# Reading a nanobody interface with PtsN

The target is PtsN, a PTS IIA-like nitrogen-regulatory protein from Alphaproteobacteria.

Target sequence: MDNFSDLLAADAVSSAVTLPNKKQLFQKLGQLAADAYGLDATEVIERITERERLGSTGFGGGIAIPHAKLDHLDKVHGVVVLLAEPIAFDAIDEAPVDVVFMLLSPSDSGAEHLKTLARVSRLLRNERHLARIRGVRSDAALYALLAGGETRDAA

Starting nanobody: EVQLVESGGGLVQPGGSLRLSCAASGFGDDILYSAWFRQAPGKEREFVAESIEGFITFYGASVVGRFTMSRDDSKNTVYLQMNSLRAEDTAVYYCAAGNGEDLPENLLYWGQGTLVTVSS

The two are predicted to dock like this:
């Protein structure tokens, strides 16, 4: 499976976003989750901030995957923000972040949560795919790239 | 039987380095999650680093930039390279791991720990 159609609603992606710092990015992520999935923006912001306090989710290459578990979810949900200008994120390679993929998982989703994190990480570390993500010019193009790609039939 | 055995602890001066090892057996090839935690005397256990499928690694805020997690799949061994050590890094370091798609978070396997002492 080489796309994220199982994780993303069309209104959960936003491109060309300008924000000054991590705090305002987290506020934007919470608002997108509320708009797309009916979630409580304050709870989302609190949970991803709590996770980020343990250590940055910026894992290198300008990519961050804020993530948290929430009660009352029935599946994993994603929210994507592509920043027009990278921001400081305390990432492990000290590079600023422009590609943000938030993951919100049900509280009881242990292995599924971890596998989804790994899947997102693998796809975002693909240099050609990442370059295409960074080249999009609209929310619709970003969504089509992330969720609309054709996958191989199951073998 | 799953077993995790930590090694490499010892006494080191501030600014020094140490490499911890966590040898895993009984997992086969499907370790999904591995992590390091530490516990200083009288304190709660603290997250140090975690790795998911060997592709994505997150670090605790107190160690990022100084510690590096890695693995050698041919030896089923997970490593923690600790550089620029400080007195506050003194603790027993525990390796934790979970295999595959069948383990919920609360079924992590734990090693017995290896003591790291950072002292002049």
């Amino acid at each position: 499976m080489d796309n994220f159609s199982d994780l993303l609603a069309a209104d959960a992606v936003s491109s060309a976003v300008t924000l000054p710092n991590k705090k305002q990015l987290f506020q934007k992520l919470g608002q997108l989750a509320a708009d797309a999935y009916g979630l409580d923006a304050t709870e989302v912001i609190e949970r991803i901030t709590e996770r980020e306090r343990l250590g940055s989710t910026g894992f290198g290459g300008g990519i961050a995957i804020p993530h948290a578990k929430l009660d009352h979810l029935d599946k994993v949900h994603g929210v994507v923000v592509l920043l027009a200008e990278p921001i400081a994120f305390d990432a492990i390679d000290e590079a600023p972040v422009d590609v943000v993929f938030m993951l919100l998982s049900p509280s009881d989703s242990g292995a599924e949560h971890l596998k989804t994190l790994a899947r997102v990480s693998r796809l975002l570390r693909n240099e050609r795919h990442l370059a295409r993500i960074r080249g999009v010019r609209s929310d619709a193009a970003l969504y089509a790239l992330l969720a609309g790609g054709e996958t191989r039939d199951a073998a | 039987e799953v077993q995790l055995v930590e090694s490499g602890g010892g006494l080191v001066q501030p600014g020094g380095s140490l490499r911890l090892s966590c040898a895993a057996s009984g997992f086969g090839d499907d370790i999904l999650y591995s992590a390091w935690f530490r516990q200083a005397p009288g304190k709660e256990r603290e997250f140090v680093a975690e790795s998911i499928e060997g592709f994505i690694t997150f670090y605790g805020a107190s160690v990022v930039g100084r510690f590096t997690m890695s693995r050698d799949d041919s030896k089923n061994t997970v490593y923690l390279q600790m550089n620029s050590l400080r007195a506050e890094d003194t603790a027993v370091y525990y390796c934790a791991a979970g295999n595959g798609e069948d383990l919920p978070e609360n079924l992590l396997y734990w090693g017995q720990g290896t003591l790291v002492t950072v002292s002049s």

Numbering runs sequentially along each chain, without an antibody numbering scheme. Every structure and outcome here is a computed prediction, untested at the bench.

The site includes a helical stretch of the target carrying L114, K115, L117, A118, S121, R122 and R125. Another helix supplies R51 and L54, loops add T57, F59, I65 and I92, and a strand contributes H67. The nanobody meets this mix of greasy and positively charged surface mostly through CDR2.

## CDR2 and the target's arginines

The F58R variant is predicted to bind about as well as the starting design. The binder's F58 rests against target T57 and H67, whereas arginine lies along L54 and R51, close to a like charge. The pose shifts, new contacts form, and binder E50 loses its salt bridge to R51. Gains and losses may cancel, and the start remains the running best.

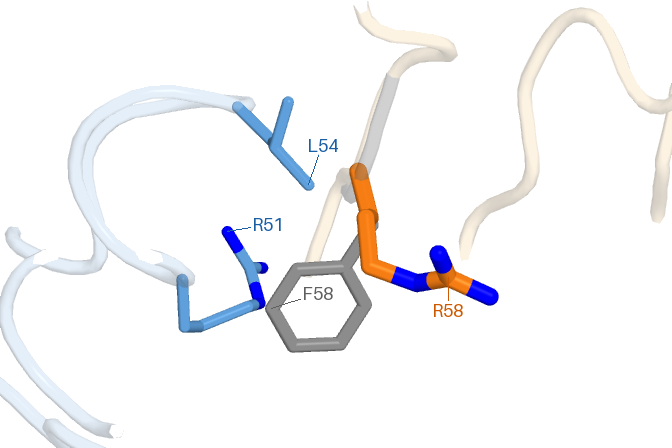
F58R near target R51 and L54, with the old binder laid onto the new pose; in close-ups the old side chain is gray, the new one orange and target residues blue. Only one of the repeated predictions is pictured each time, with dashes for its possible hydrogen bonds; the description keeps to bonds found in a majority of the models.

E53I comes out as sharply affinity-reducing in the prediction. This CDR2 glutamate touches target A118 and forms a salt bridge with R122. With isoleucine, the model cannot settle on a pose, plausibly because the charge pairing is gone.

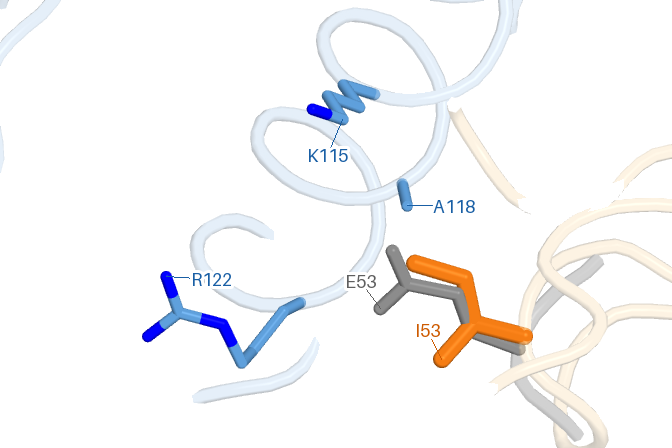
E53I with target K115, A118 and R122.

## CDR1 and the base of CDR2

What L32I does to predicted binding is leave it about as is. In CDR1, leucine sits against target L114 and K115, while isoleucine only grazes A111 and K115. A close fit here seems dispensable, but the mutation earns no place in the running best.

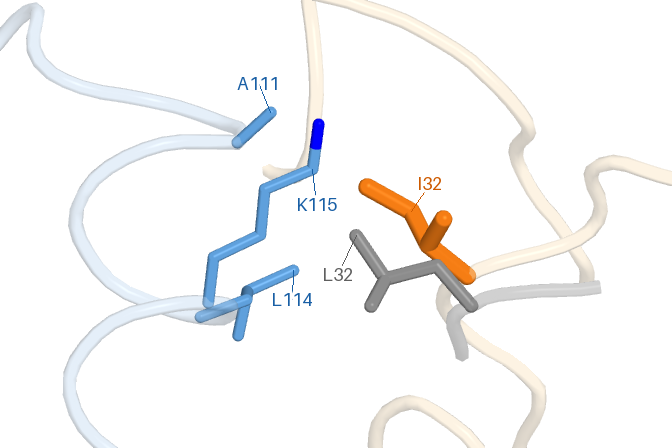
L32I with target A111, L114 and K115.

E50D makes the binder a far worse partner in the model. The CDR2 glutamate pairs with target R51, and the aspartate variant has no reliable placement. The charge is unchanged, so the shorter reach may be responsible. Since F58R gives up this bridge in a shifted pose without penalty, the bridge alone may not explain the drop.

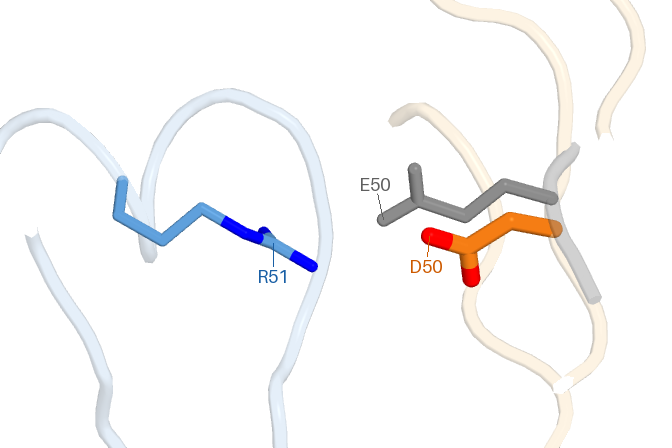
E50D with target R51.

With L32F, the binder is likely on par with the running best. The ring keeps leucine's contact with target K115 and trades L114 for A118. There appears to be room for bulk but no reward, so leucine stays.

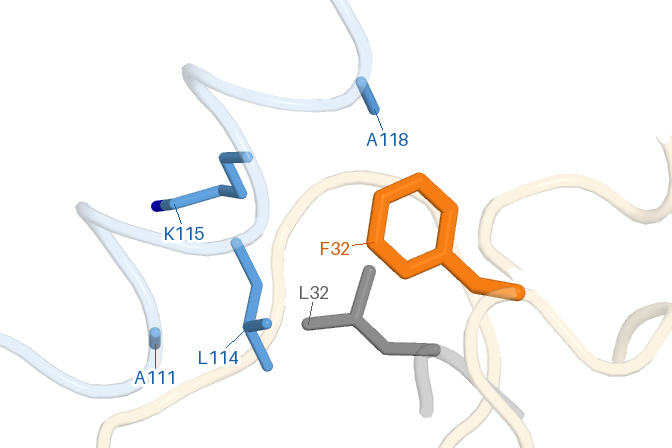
L32F with target A111, L114, K115 and A118.

Our model suggests that L32S hinders recognition of the target. Where leucine covers target L114 and K115, the small, polar serine makes no lasting contact. Taken together, these substitutions suggest that binder position 32 needs some hydrophobic bulk, with latitude on shape.

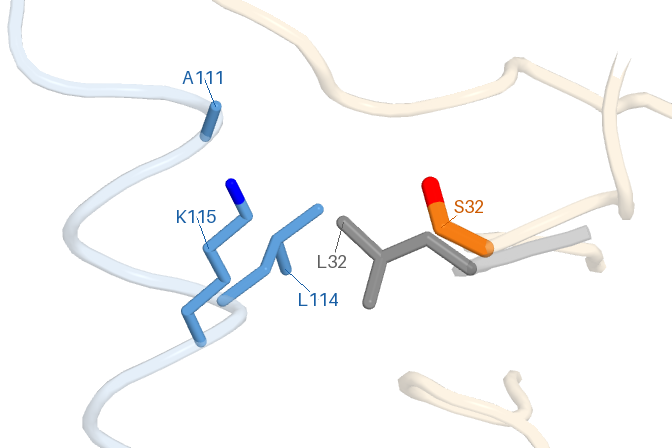
L32S with target A111, L114 and K115.

The Y33F variant is predicted to bind worse. Both rings at this CDR1 position touch target L114, so the local contacts don't explain it. Elsewhere, binder I52 loses target L114 and binder V64 loses target I92, though binder F55 gains contact with R125. Perhaps the tyrosine hydroxyl helps position the binder's loops.

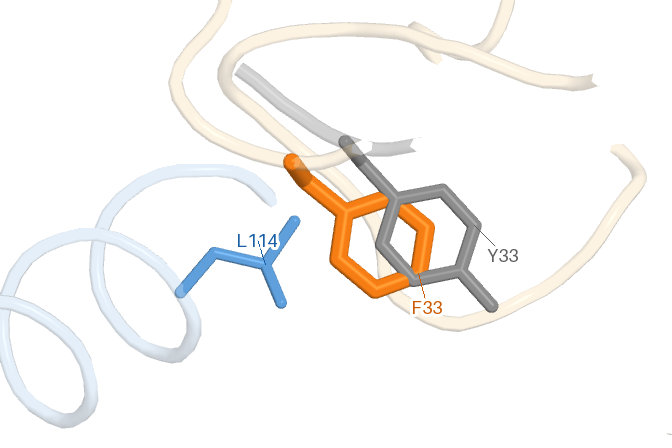
Y33F with target L114.

## The middle of CDR2

F55D is affinity-enhancing in the prediction and becomes the running best. The binder's phenylalanine leans on target R122 and makes a backbone hydrogen bond to R125. Aspartate keeps both interactions, touches A118 and adds a salt bridge to R122. An acid probably suits this arginine-rich patch better than a ring does. Meanwhile, binder E101 gains contact with target L114, and binder I52 loses L117.

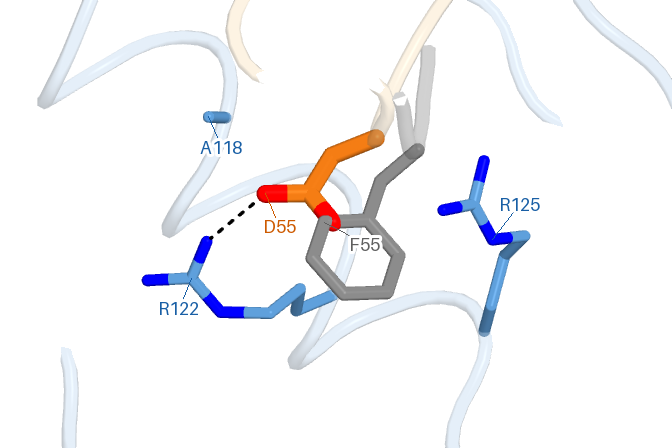
F55D with target A118, R122 and R125.

What I56L does to modelled binding is strengthen it, and it joins F55D in the running best. Isoleucine contacts target F59 and S121, and leucine also reaches L117. Binder F58 picks up target I65, while the new contacts with A118 and L114 seen in F55D fade. Leucine branches farther from the backbone, which may fit this largely hydrophobic spot better.

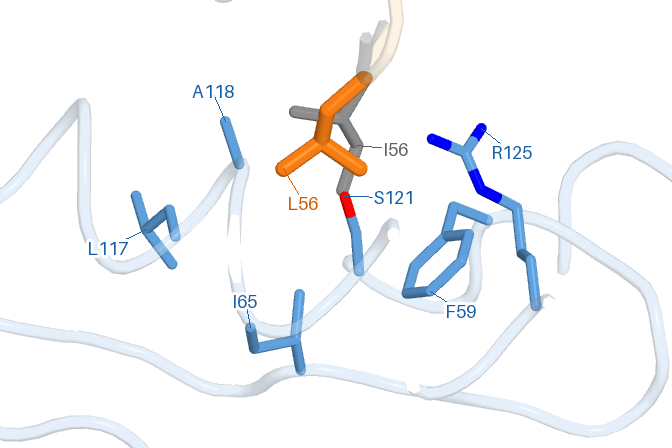
I56L with target F59, I65, L117, A118, S121 and R125.

F58M makes the binder's predicted grip far weaker. In the running best, the F58 ring meets target T57, F59, I65 and H67, but methionine retains only T57 and H67. A flexible chain probably cannot cover the same surface as a flat ring. Arginine was tolerated here, but in the starting design and with a different pose.

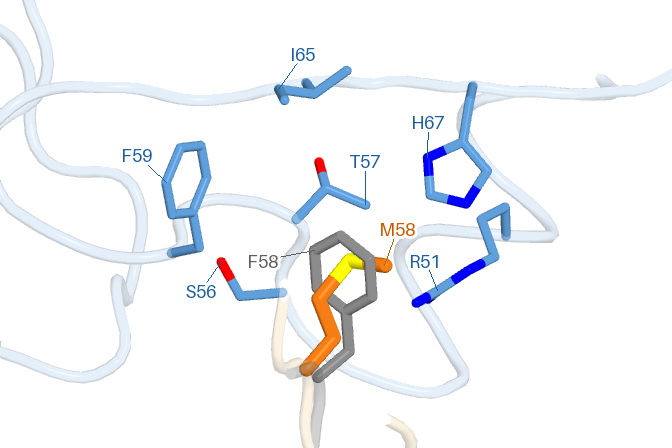
F58M with target R51, S56, T57, F59, I65 and H67.

## Around target L114 and K115

L32F, now on top of F55D and I56L, is likely on par with the running best. Leucine here touches target A111, L114 and K115. The ring keeps the last two, and binder I52 regains target L117. Extra bulk again brings no apparent benefit, and leucine is retained.

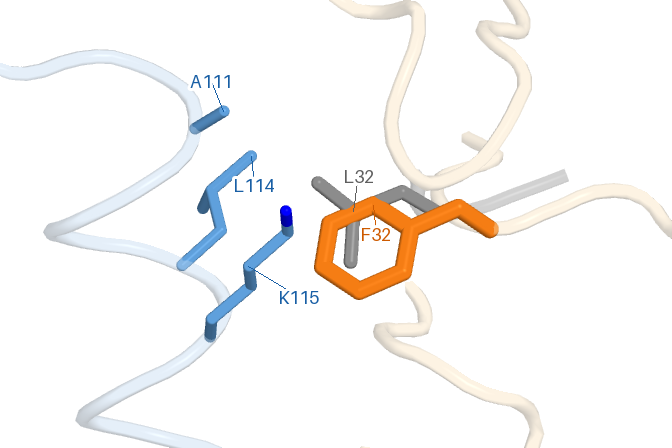
L32F with target A111, L114 and K115.

Our model suggests that G100L impairs recognition. This CDR3 glycine only brushes target A111 and K115. Leucine reaches L114, but binder L32 loses its contact with K115. The new side chain may crowd CDR1, or the loop may need glycine's flexibility.

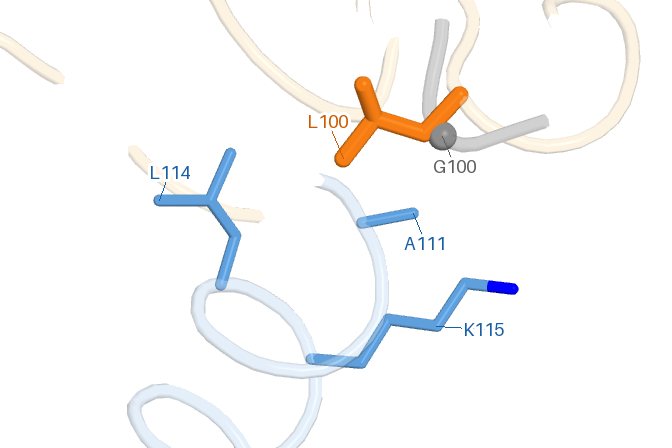
G100L with target A111, L114 and K115.

## CDR2 along the target helix

The I52L variant is predicted to bind far worse. The binder's isoleucine touches target L114, and leucine touches both L114 and L117, so the contacts don't account for the loss. Isoleucine's branch near the backbone may help shape CDR2. The same swap that helps at binder position 56 hurts here.

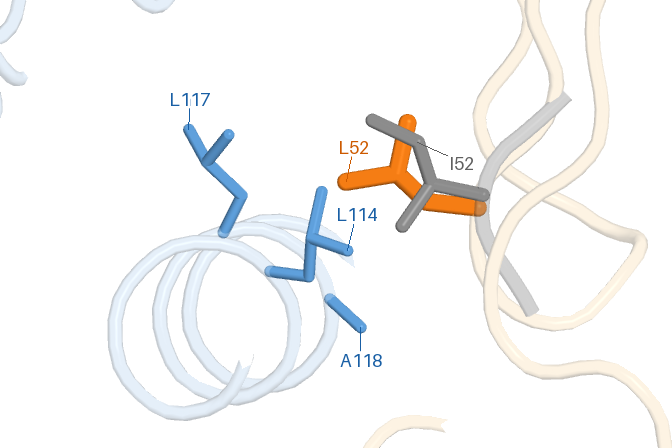
I52L with target L114, L117 and A118.

E53D is computed to be roughly affinity-neutral. Like glutamate, aspartate contacts target A118 and forms a salt bridge with R122, and it adds close contact and a backbone hydrogen bond with that arginine. Charge seems to matter more than length here, unlike at binder position 50. The running best keeps E53.

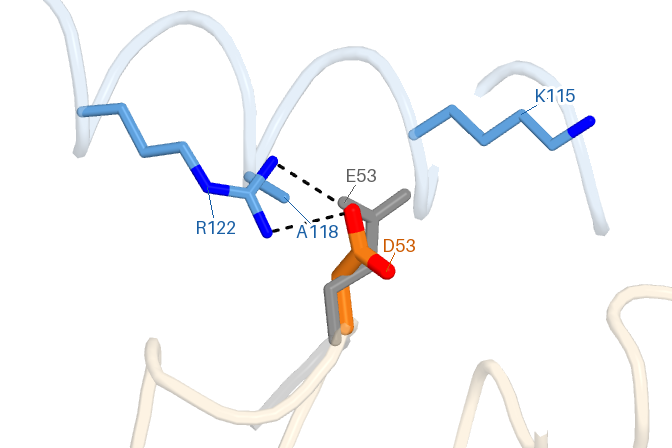
E53D with target K115, A118 and R122.

What I52F does to predicted binding is weaken it greatly. The ring adds target L117 to isoleucine's contact with L114, while binder F58 loses target I65. As with leucine, touching more is no help, which suggests that this position depends on isoleucine's particular shape.

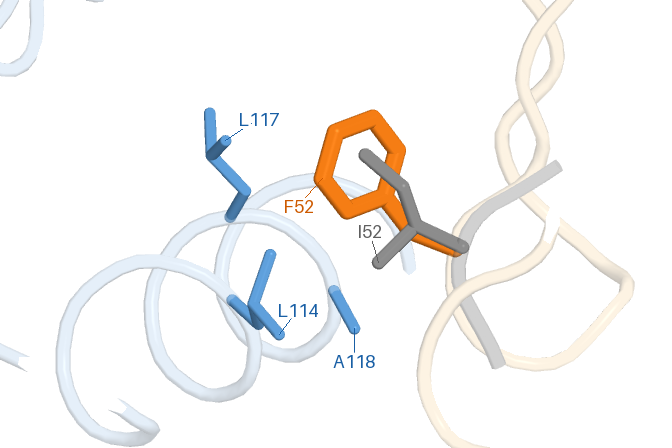
I52F with target L114, L117 and A118.

E53F makes the binder fare far worse in the model. The ring lies against target K115 and A118, glutamate's salt bridge to R122 disappears, and binder L32 loses K115. Both hydrophobic replacements at binder position 53 do badly while aspartate holds up, pointing to a need for negative charge.

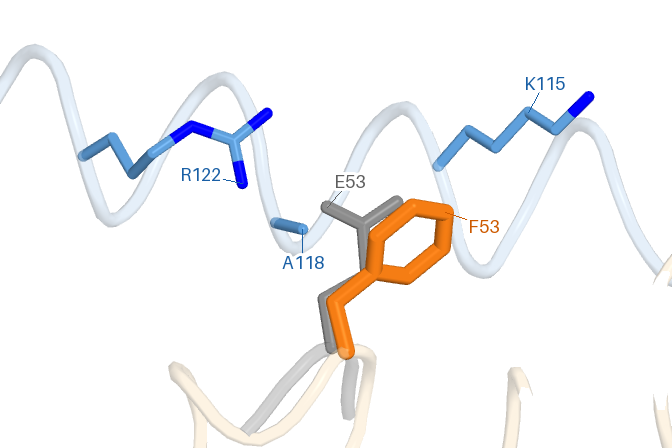
E53F with target K115, A118 and R122.

With L56Y, the binder is likely far looser than the running best. Leucine nestles among target F59, L117 and S121, but the tyrosine variant yields no trustworthy pose. The larger, hydroxyl-tipped ring may simply not fit a space that accepts isoleucine and leucine.

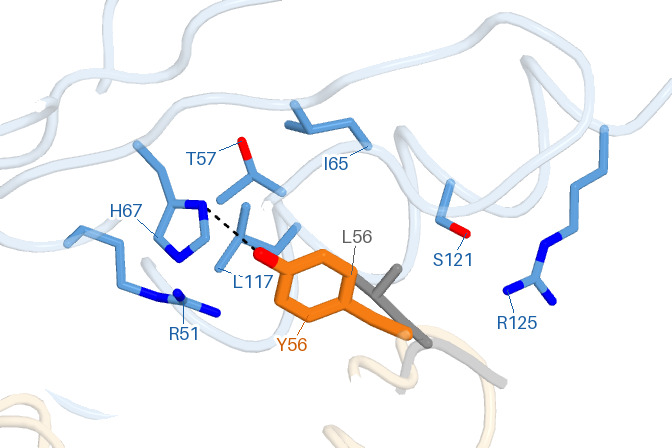
L56Y with target R51, T57, I65, H67, L117, S121 and R125.

## The whole interface

The best design overall carries F55D and I56L. It is predicted to bind far better than the start, with a confidently modelled interface.

Final nanobody: EVQLVESGGGLVQPGGSLRLSCAASGFGDDILYSAWFRQAPGKEREFVAESIEGDLTFYGASVVGRFTMSRDDSKNTVYLQMNSLRAEDTAVYYCAAGNGEDLPENLLYWGQGTLVTVSS

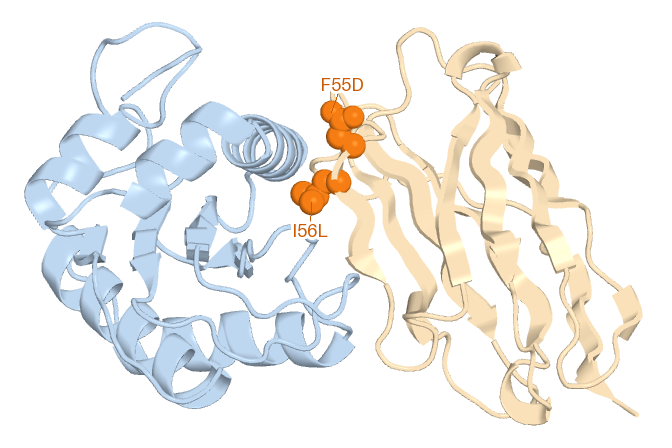
The final complex, with the target pale blue, the binder pale orange and the side chains that differ from the start shown as orange spheres.

The predictions favor a binder that answers PtsN's arginines with acids: glutamate at binder position 50 for target R51, and either acid at 53 plus aspartate at 55 for R122. They also favor closely matched hydrophobic shapes: isoleucine at 52 against target L114, leucine at 56 among F59, L117 and S121, and phenylalanine at 58 across T57, F59, I65 and H67.

In the binder's CDR1, position 32 accepts leucine, isoleucine or phenylalanine, while 33 prefers tyrosine to phenylalanine. Binder Y59 and V64 against target I92, A61 with L54, E101 with K115 and L103 against L114 complete the modelled interface, though none is varied here.

The changes to avoid, by these predictions, are shortening E50, making position 53 hydrophobic, reshaping I52, putting a large ring at 56, using methionine at 58 or serine at 32, and replacing G100 with leucine.